# A minibinder and an actinomycete polyketide cyclase / dehydrase

Our target was a protein from Actinomycetes annotated as "polyketide cyclase / dehydrase and lipid transport", or possibly one domain of it.

Target sequence: MLSADRGGGVRLIVRGDLEETRALLAEFFTARGWRVHETTPARLDVETGSLRRTVLLGALAGSRFHLRARLELAEVPGGTRVRYRWGATVGRALGGVAGWTRASRRHAETAELLTAQLRERGILLEAAPDR

Starting binder sequence: DAARRALARIQAFIARELRYLYRSPSIRRNPRLRRLYRRLVRAFRAYRRNPALRARIRRAARRLLAAIPEDDDDYFDQYEAMRDVERILDEQ

Every structure and effect on binding here was predicted by computer, so take them as reasoned guesses rather than measurements.

## 1. Q92M

We begin with Q92M, which was predicted to bind the target less avidly than the starting design. The binder's last residue, Gln92, had only grazed the target's Arg52. The methionine mutant could not be placed on the target with confidence, and so faint a contact hardly explained why. The starting design remained the template, our name for the best design so far.

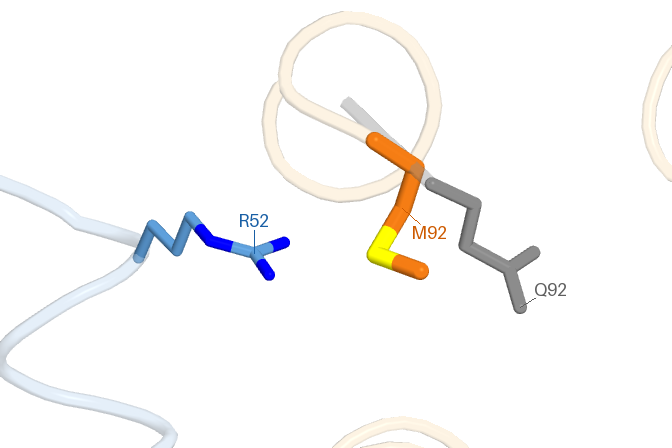
Q92M beside the target's Arg52, with the old side chain gray, the new one orange and target residues blue. Throughout, dashed lines are the polar contacts of just the one model drawn; the discussion ignores those that don't recur across predictions.

## 2. Y20R

The Y20R mutant was expected to bind about as well as the template. In the binder's first helix, Tyr20 had rested against the target's Arg92. Arginine instead hydrogen-bonded to the backbone of the target's Gly91, while bringing a positive charge close to Arg92. Perhaps the new bond and the repulsion offset each other. The template kept its tyrosine.

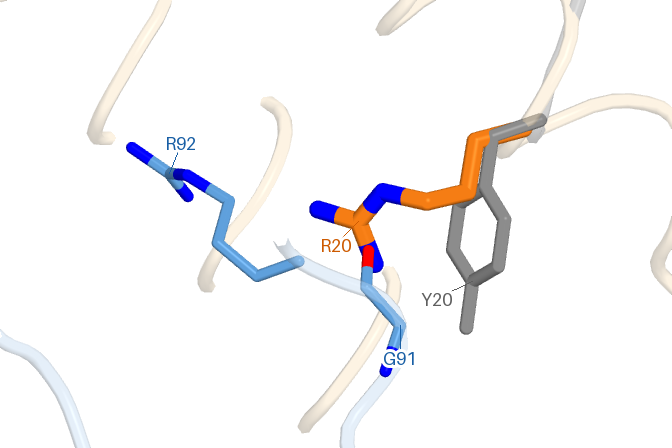
Y20R with the target's Gly91 and Arg92, the old binder superimposed on the new pose.

## 3. A81T

The computed outcome of A81T was no real change in binding. Ala81, in the binder's fifth helix, had just brushed the target's Thr89 and Arg92. Threonine added a hydroxyl and formed a hydrogen bond to Arg92. Such a bond can replace one that water already supplied, which may be why it brought no clear benefit. The mutation was not carried forward.

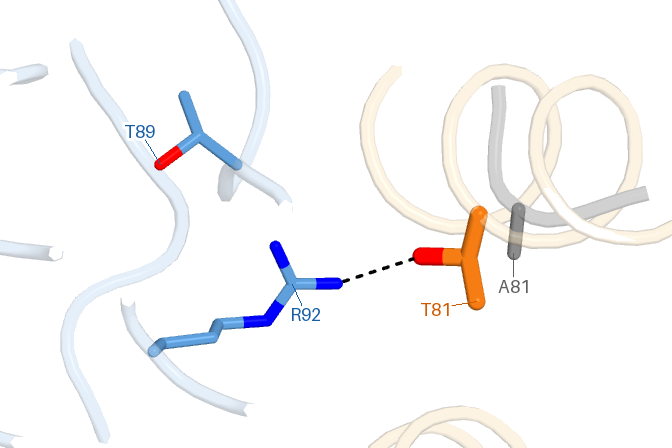
A81T near the target's Thr89 and Arg92.

## 4. I10R/Y79F

Next came I10R/Y79F, which bound less tightly than the template in the prediction. The binder's Ile10, in the first helix, had lain against the target's Leu56, and its Tyr79, in the fifth, against the target's Arg70. The mutant had no reliable pose. Putting a charge against leucine could be costly, as could removing a hydroxyl near arginine, but we could not separate the effects. Both mutations were dropped.

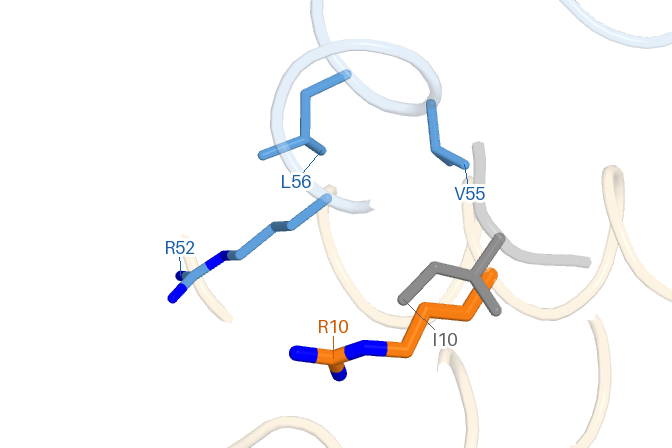
I10R with the target's Arg52, Val55 and Leu56.

## 5. D84S

The D84S mutant's affinity was estimated to be higher than the template's. Asp84, in the binder's fifth helix, had formed a salt bridge with the target's Arg68 and pressed against Leu51 and Thr89. Serine kept only the contact with Thr89. Meanwhile, the binder's Phe13 reached that same threonine, and its Tyr79 gained a hydrogen bond to the target's Arg70.

Why would giving up a salt bridge help? A carboxylate is costly to strip of water beside a leucine, so a small, neutral side chain may have let the surfaces settle together. This mutant became the template.

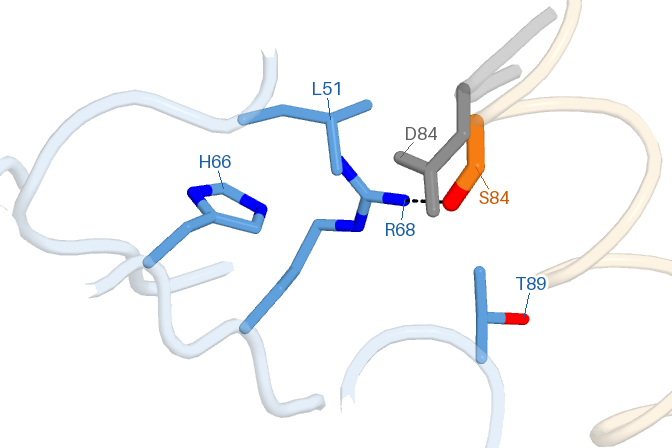
D84S among the target's Leu51, His66, Arg68 and Thr89.

## 6. R23A/R83Q

With R23A/R83Q, the binder was predicted to hold the target much as before. Position 23, in the first helix, made no lasting contact with either side chain. In the fifth helix, Arg83 had leaned on the target's Arg68, which glutamine scarcely reached. The binder's Glu80 gained packing against the target's Gly87 and hydrogen bonds to Thr89, possibly making up the difference. Neither mutation was kept.

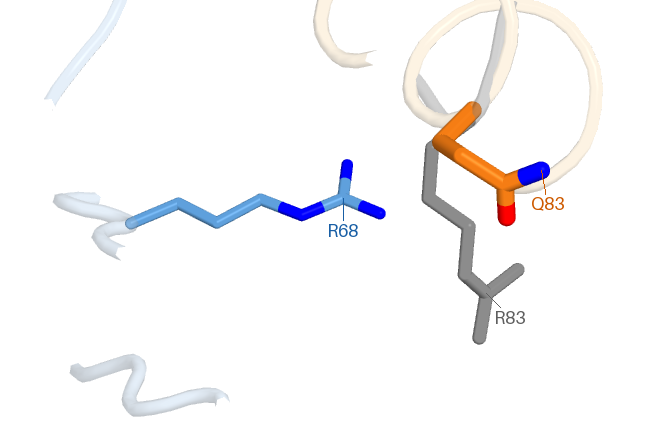
R83Q beside the target's Arg68.

## 7. Y79E

The Y79E mutant was expected to bind far less tightly than the template. The binder's Tyr79 had both packed against the target's Arg70 and hydrogen-bonded to it. Glutamate might seem a natural partner for arginine, yet no dependable pose emerged. It lacks the ring's broad face, and it may also have been repelled by the target's nearby Asp45. Tyrosine stayed.

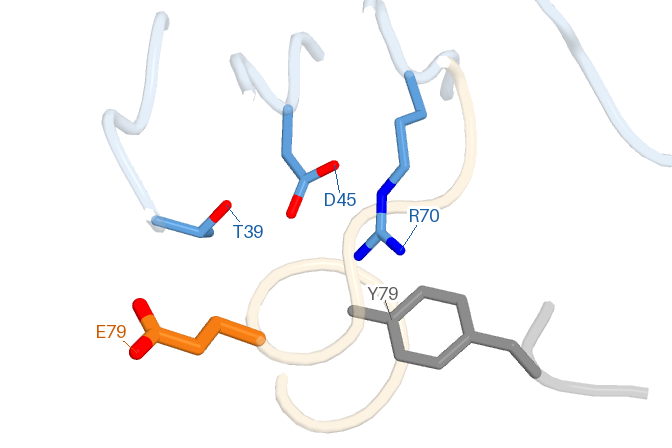
Y79E with the target's Thr39, Asp45 and Arg70, the mutant superimposed on the earlier design's pose.

## 8. M82V

The computed outcome of M82V was a large gain in binding. Neither methionine nor valine at this position in the fifth helix touched the target consistently, so the changes all lay elsewhere. The binder's Phe13 met the target's Leu51, its Glu70 formed a backbone hydrogen bond with the target's Arg70, and its Asp73 paired with the target's Arg83. Hydrogen bonds from the binder's Tyr79 and Glu91 disappeared.

Valine may have altered how the binder's helices sat together, although the contacts could not establish that. M82V joined D84S in the template.

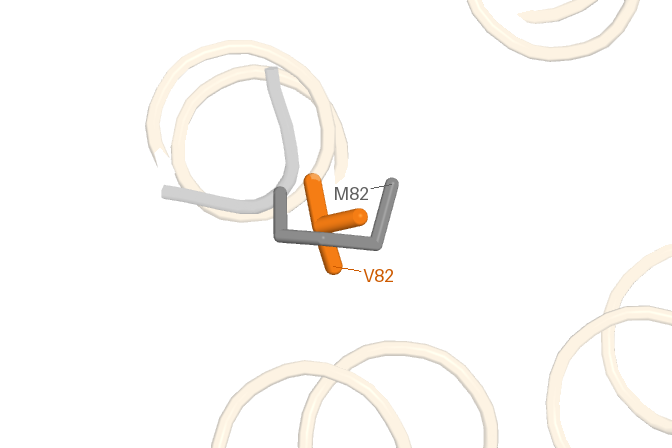
M82V, with no target residue close enough to be drawn.

## 9. Y47W/R87Q

Then came Y47W/R87Q, which bound more tightly than the template in the prediction. Position 47, in the binder's third helix, had no regular target contact before or after. Arg87, in the fifth, had formed a salt bridge with the target's Glu47 but also sat close to the positively charged Arg68. Glutamine held Glu47 through a hydrogen bond and packed against the target's Leu51.

A neutral amide plausibly suited this patch of mixed charges, but tryptophan could have contributed from within the binder, and neither mutation was tried alone. Both entered the template.

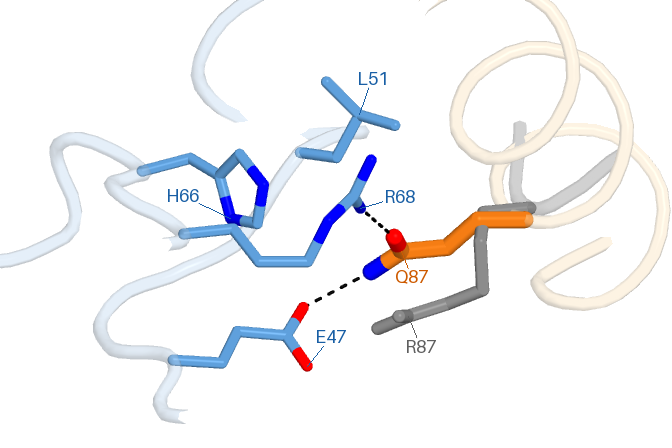
R87Q among the target's Glu47, Leu51, His66 and Arg68.

## 10. E17Q

The E17Q mutant's affinity was estimated to be far lower than the template's. Glu17, in the binder's first helix, had packed against the target's Thr89, hydrogen-bonded to it and formed a salt bridge with Arg92. Glutamine preserved the threonine contacts but lost the salt bridge, and neighboring contacts shifted. Because these side chains are so alike in shape, the comparison pointed to the negative charge as the important feature. Glutamate was retained.

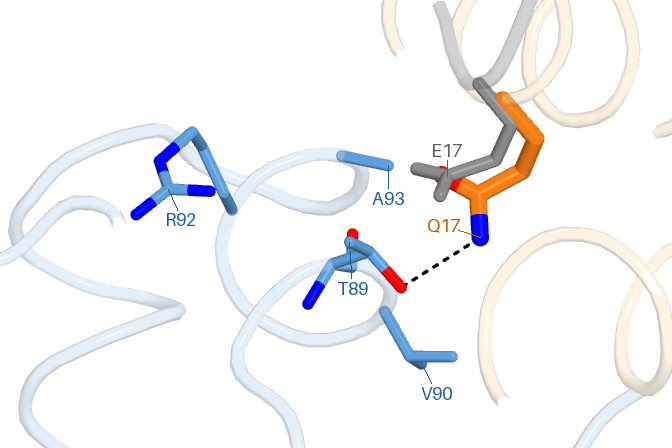
E17Q with the target's Thr89, Val90, Arg92 and Ala93.

## 11. Y20N

With Y20N, the binder was predicted to engage the target much less avidly. In this template, Tyr20 lay against the target's Asp5 and Arg92 and hydrogen-bonded to the backbone of Asp5. The shorter asparagine reached only Arg92. Farther away, the binder's Asp73 lost its salt bridges to the target's Arg83 and Arg85.

Recall that arginine had been tolerated here in the starting design. Taken together, the mutants suggested that reach mattered more than an aromatic ring as such. The template was unchanged.

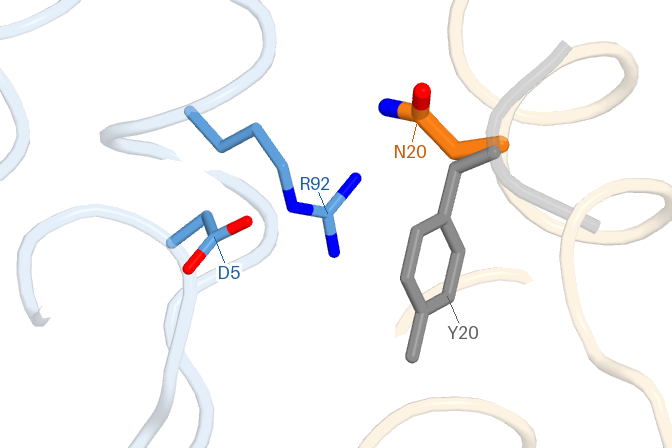
Y20N with the target's Asp5 and Arg92.

## 12. R16K

The R16K mutant was expected to bind about as well as the template. Arg16, in the binder's first helix, had rested on the target's Arg92 and Ala93. Lysine gave up the alanine contact, but still lay against Arg92 and hydrogen-bonded to its backbone. Either long, positive side chain seemed able to serve, and arginine stayed.

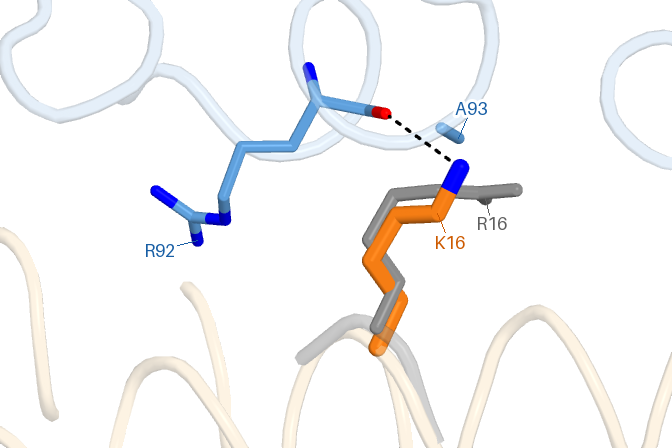
R16K beside the target's Arg92 and Ala93.

## 13. F76Q

The computed outcome of F76Q was a large loss of binding. Phe76, in the binder's fifth helix, had spread across the target's strand residues Arg70, Arg85 and Trp86. Glutamine touched only Arg85, and the binder's first helix also lost contacts. A flat aromatic ring can lie against arginine side chains, and a narrower, polar amide probably could not anchor this patch as well. Phenylalanine was kept.

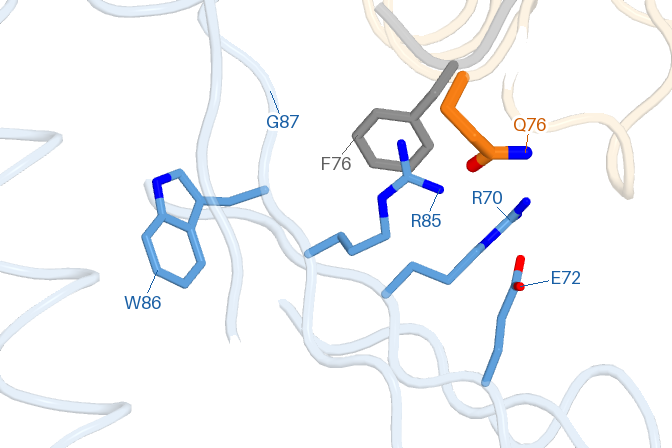
F76Q with the target's Arg70, Glu72, Arg85, Trp86 and Gly87.

## 14. Q92M

We return to Q92M, which on this template bound about as tightly as its parent in the prediction. The binder's Gln92 now hydrogen-bonded to the target's Arg52. Methionine made no lasting contact, while the binder's Ile10 gained one with the target's Leu56.

The same mutation had set back the starting design, so its effect seemed to depend on the rest of the binder. Perhaps the interface was now less easily disturbed. The template kept glutamine.

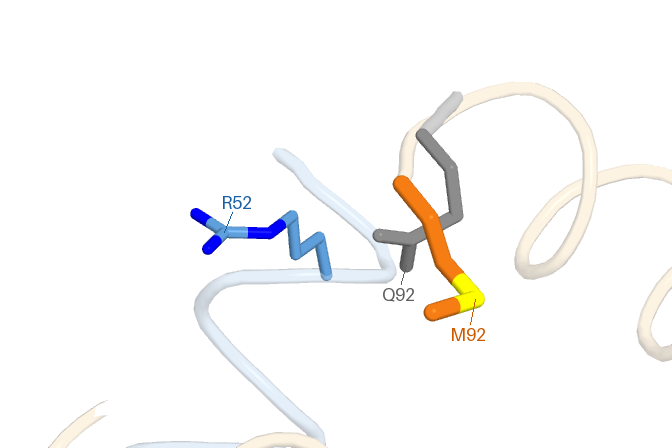
Q92M beside the target's Arg52.

## 15. F13M

The F13M mutant's affinity was estimated to be lower than the template's. From the binder's first helix, Phe13 had covered the target's Val55, Thr89 and Ala93. Methionine kept Val55 and Ala93 but lost Thr89, which gained a hydrogen bond from the binder's Ser84. Both side chains are hydrophobic, so the broad, rigid ring probably just filled the space better. The mutation was set aside.

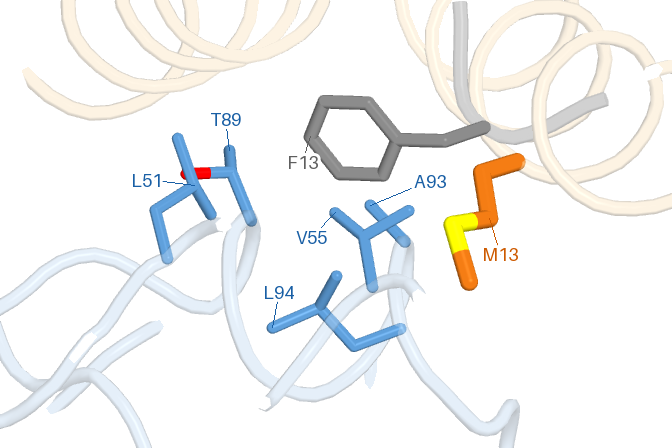
F13M among the target's Leu51, Val55, Thr89, Ala93 and Leu94.

## 16. A81V

With A81V, the binder was predicted to hold the target less avidly. Ala81 had skimmed the target's Thr89 and Arg92, and valine only skimmed Arg92. The binder's Arg16 lost its packing against Arg92, and its Glu17 against Thr89.

Threonine, which is similar in shape, had been tolerated in the starting design. Valine may have added bulk without a compensating hydrogen bond, though the templates also differed. Alanine stayed.

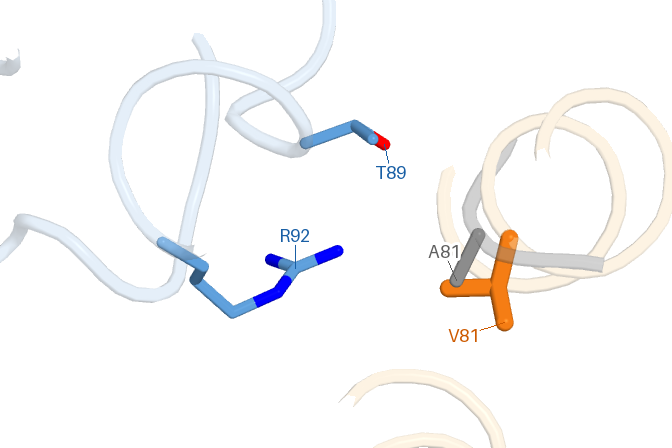
A81V near the target's Thr89 and Arg92.

## What this target wants from a binder

The best design carried Y47W/M82V/D84S/R87Q. It had a confidently modelled interface and was predicted to bind far better than the starting design.

Final binder sequence: DAARRALARIQAFIARELRYLYRSPSIRRNPRLRRLYRRLVRAFRAWRRNPALRARIRRAARRLLAAIPEDDDDYFDQYEAVRSVEQILDEQ

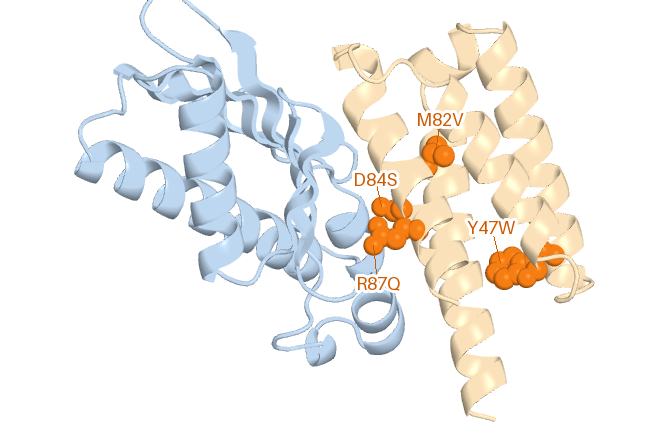
The whole final complex, with the target pale blue, the binder pale orange and side chains that differ from the start as orange spheres.

The binder's first and fifth helices carried most of the interface. In the first, the predictions favor an aromatic ring at position 13 against the target's Val55, Thr89 and Ala93, and a negative charge at 17 for the target's Arg92. They also favor a long side chain at 20, while either arginine or lysine serves at 16.

In the fifth helix, they favor phenylalanine at 76 across the target's strands, a small neutral residue at 84, and valine at 82, away from the target. Glutamine at 87 is favored together with tryptophan at 47. The binder's Asp73 and Glu80 paired with target arginines, and its Ile88 met the target's Leu51, Arg52 and Val55, but these positions were never varied.

The predictions argue against neutralizing the binder's Glu17, shortening Tyr20, trading away the rings at 13 and 76, or placing glutamate at 79 or valine at 81. Although this surface is rich in arginine, they favor acidic residues only at particular positions, with well-fitted rings and neutral side chains between them.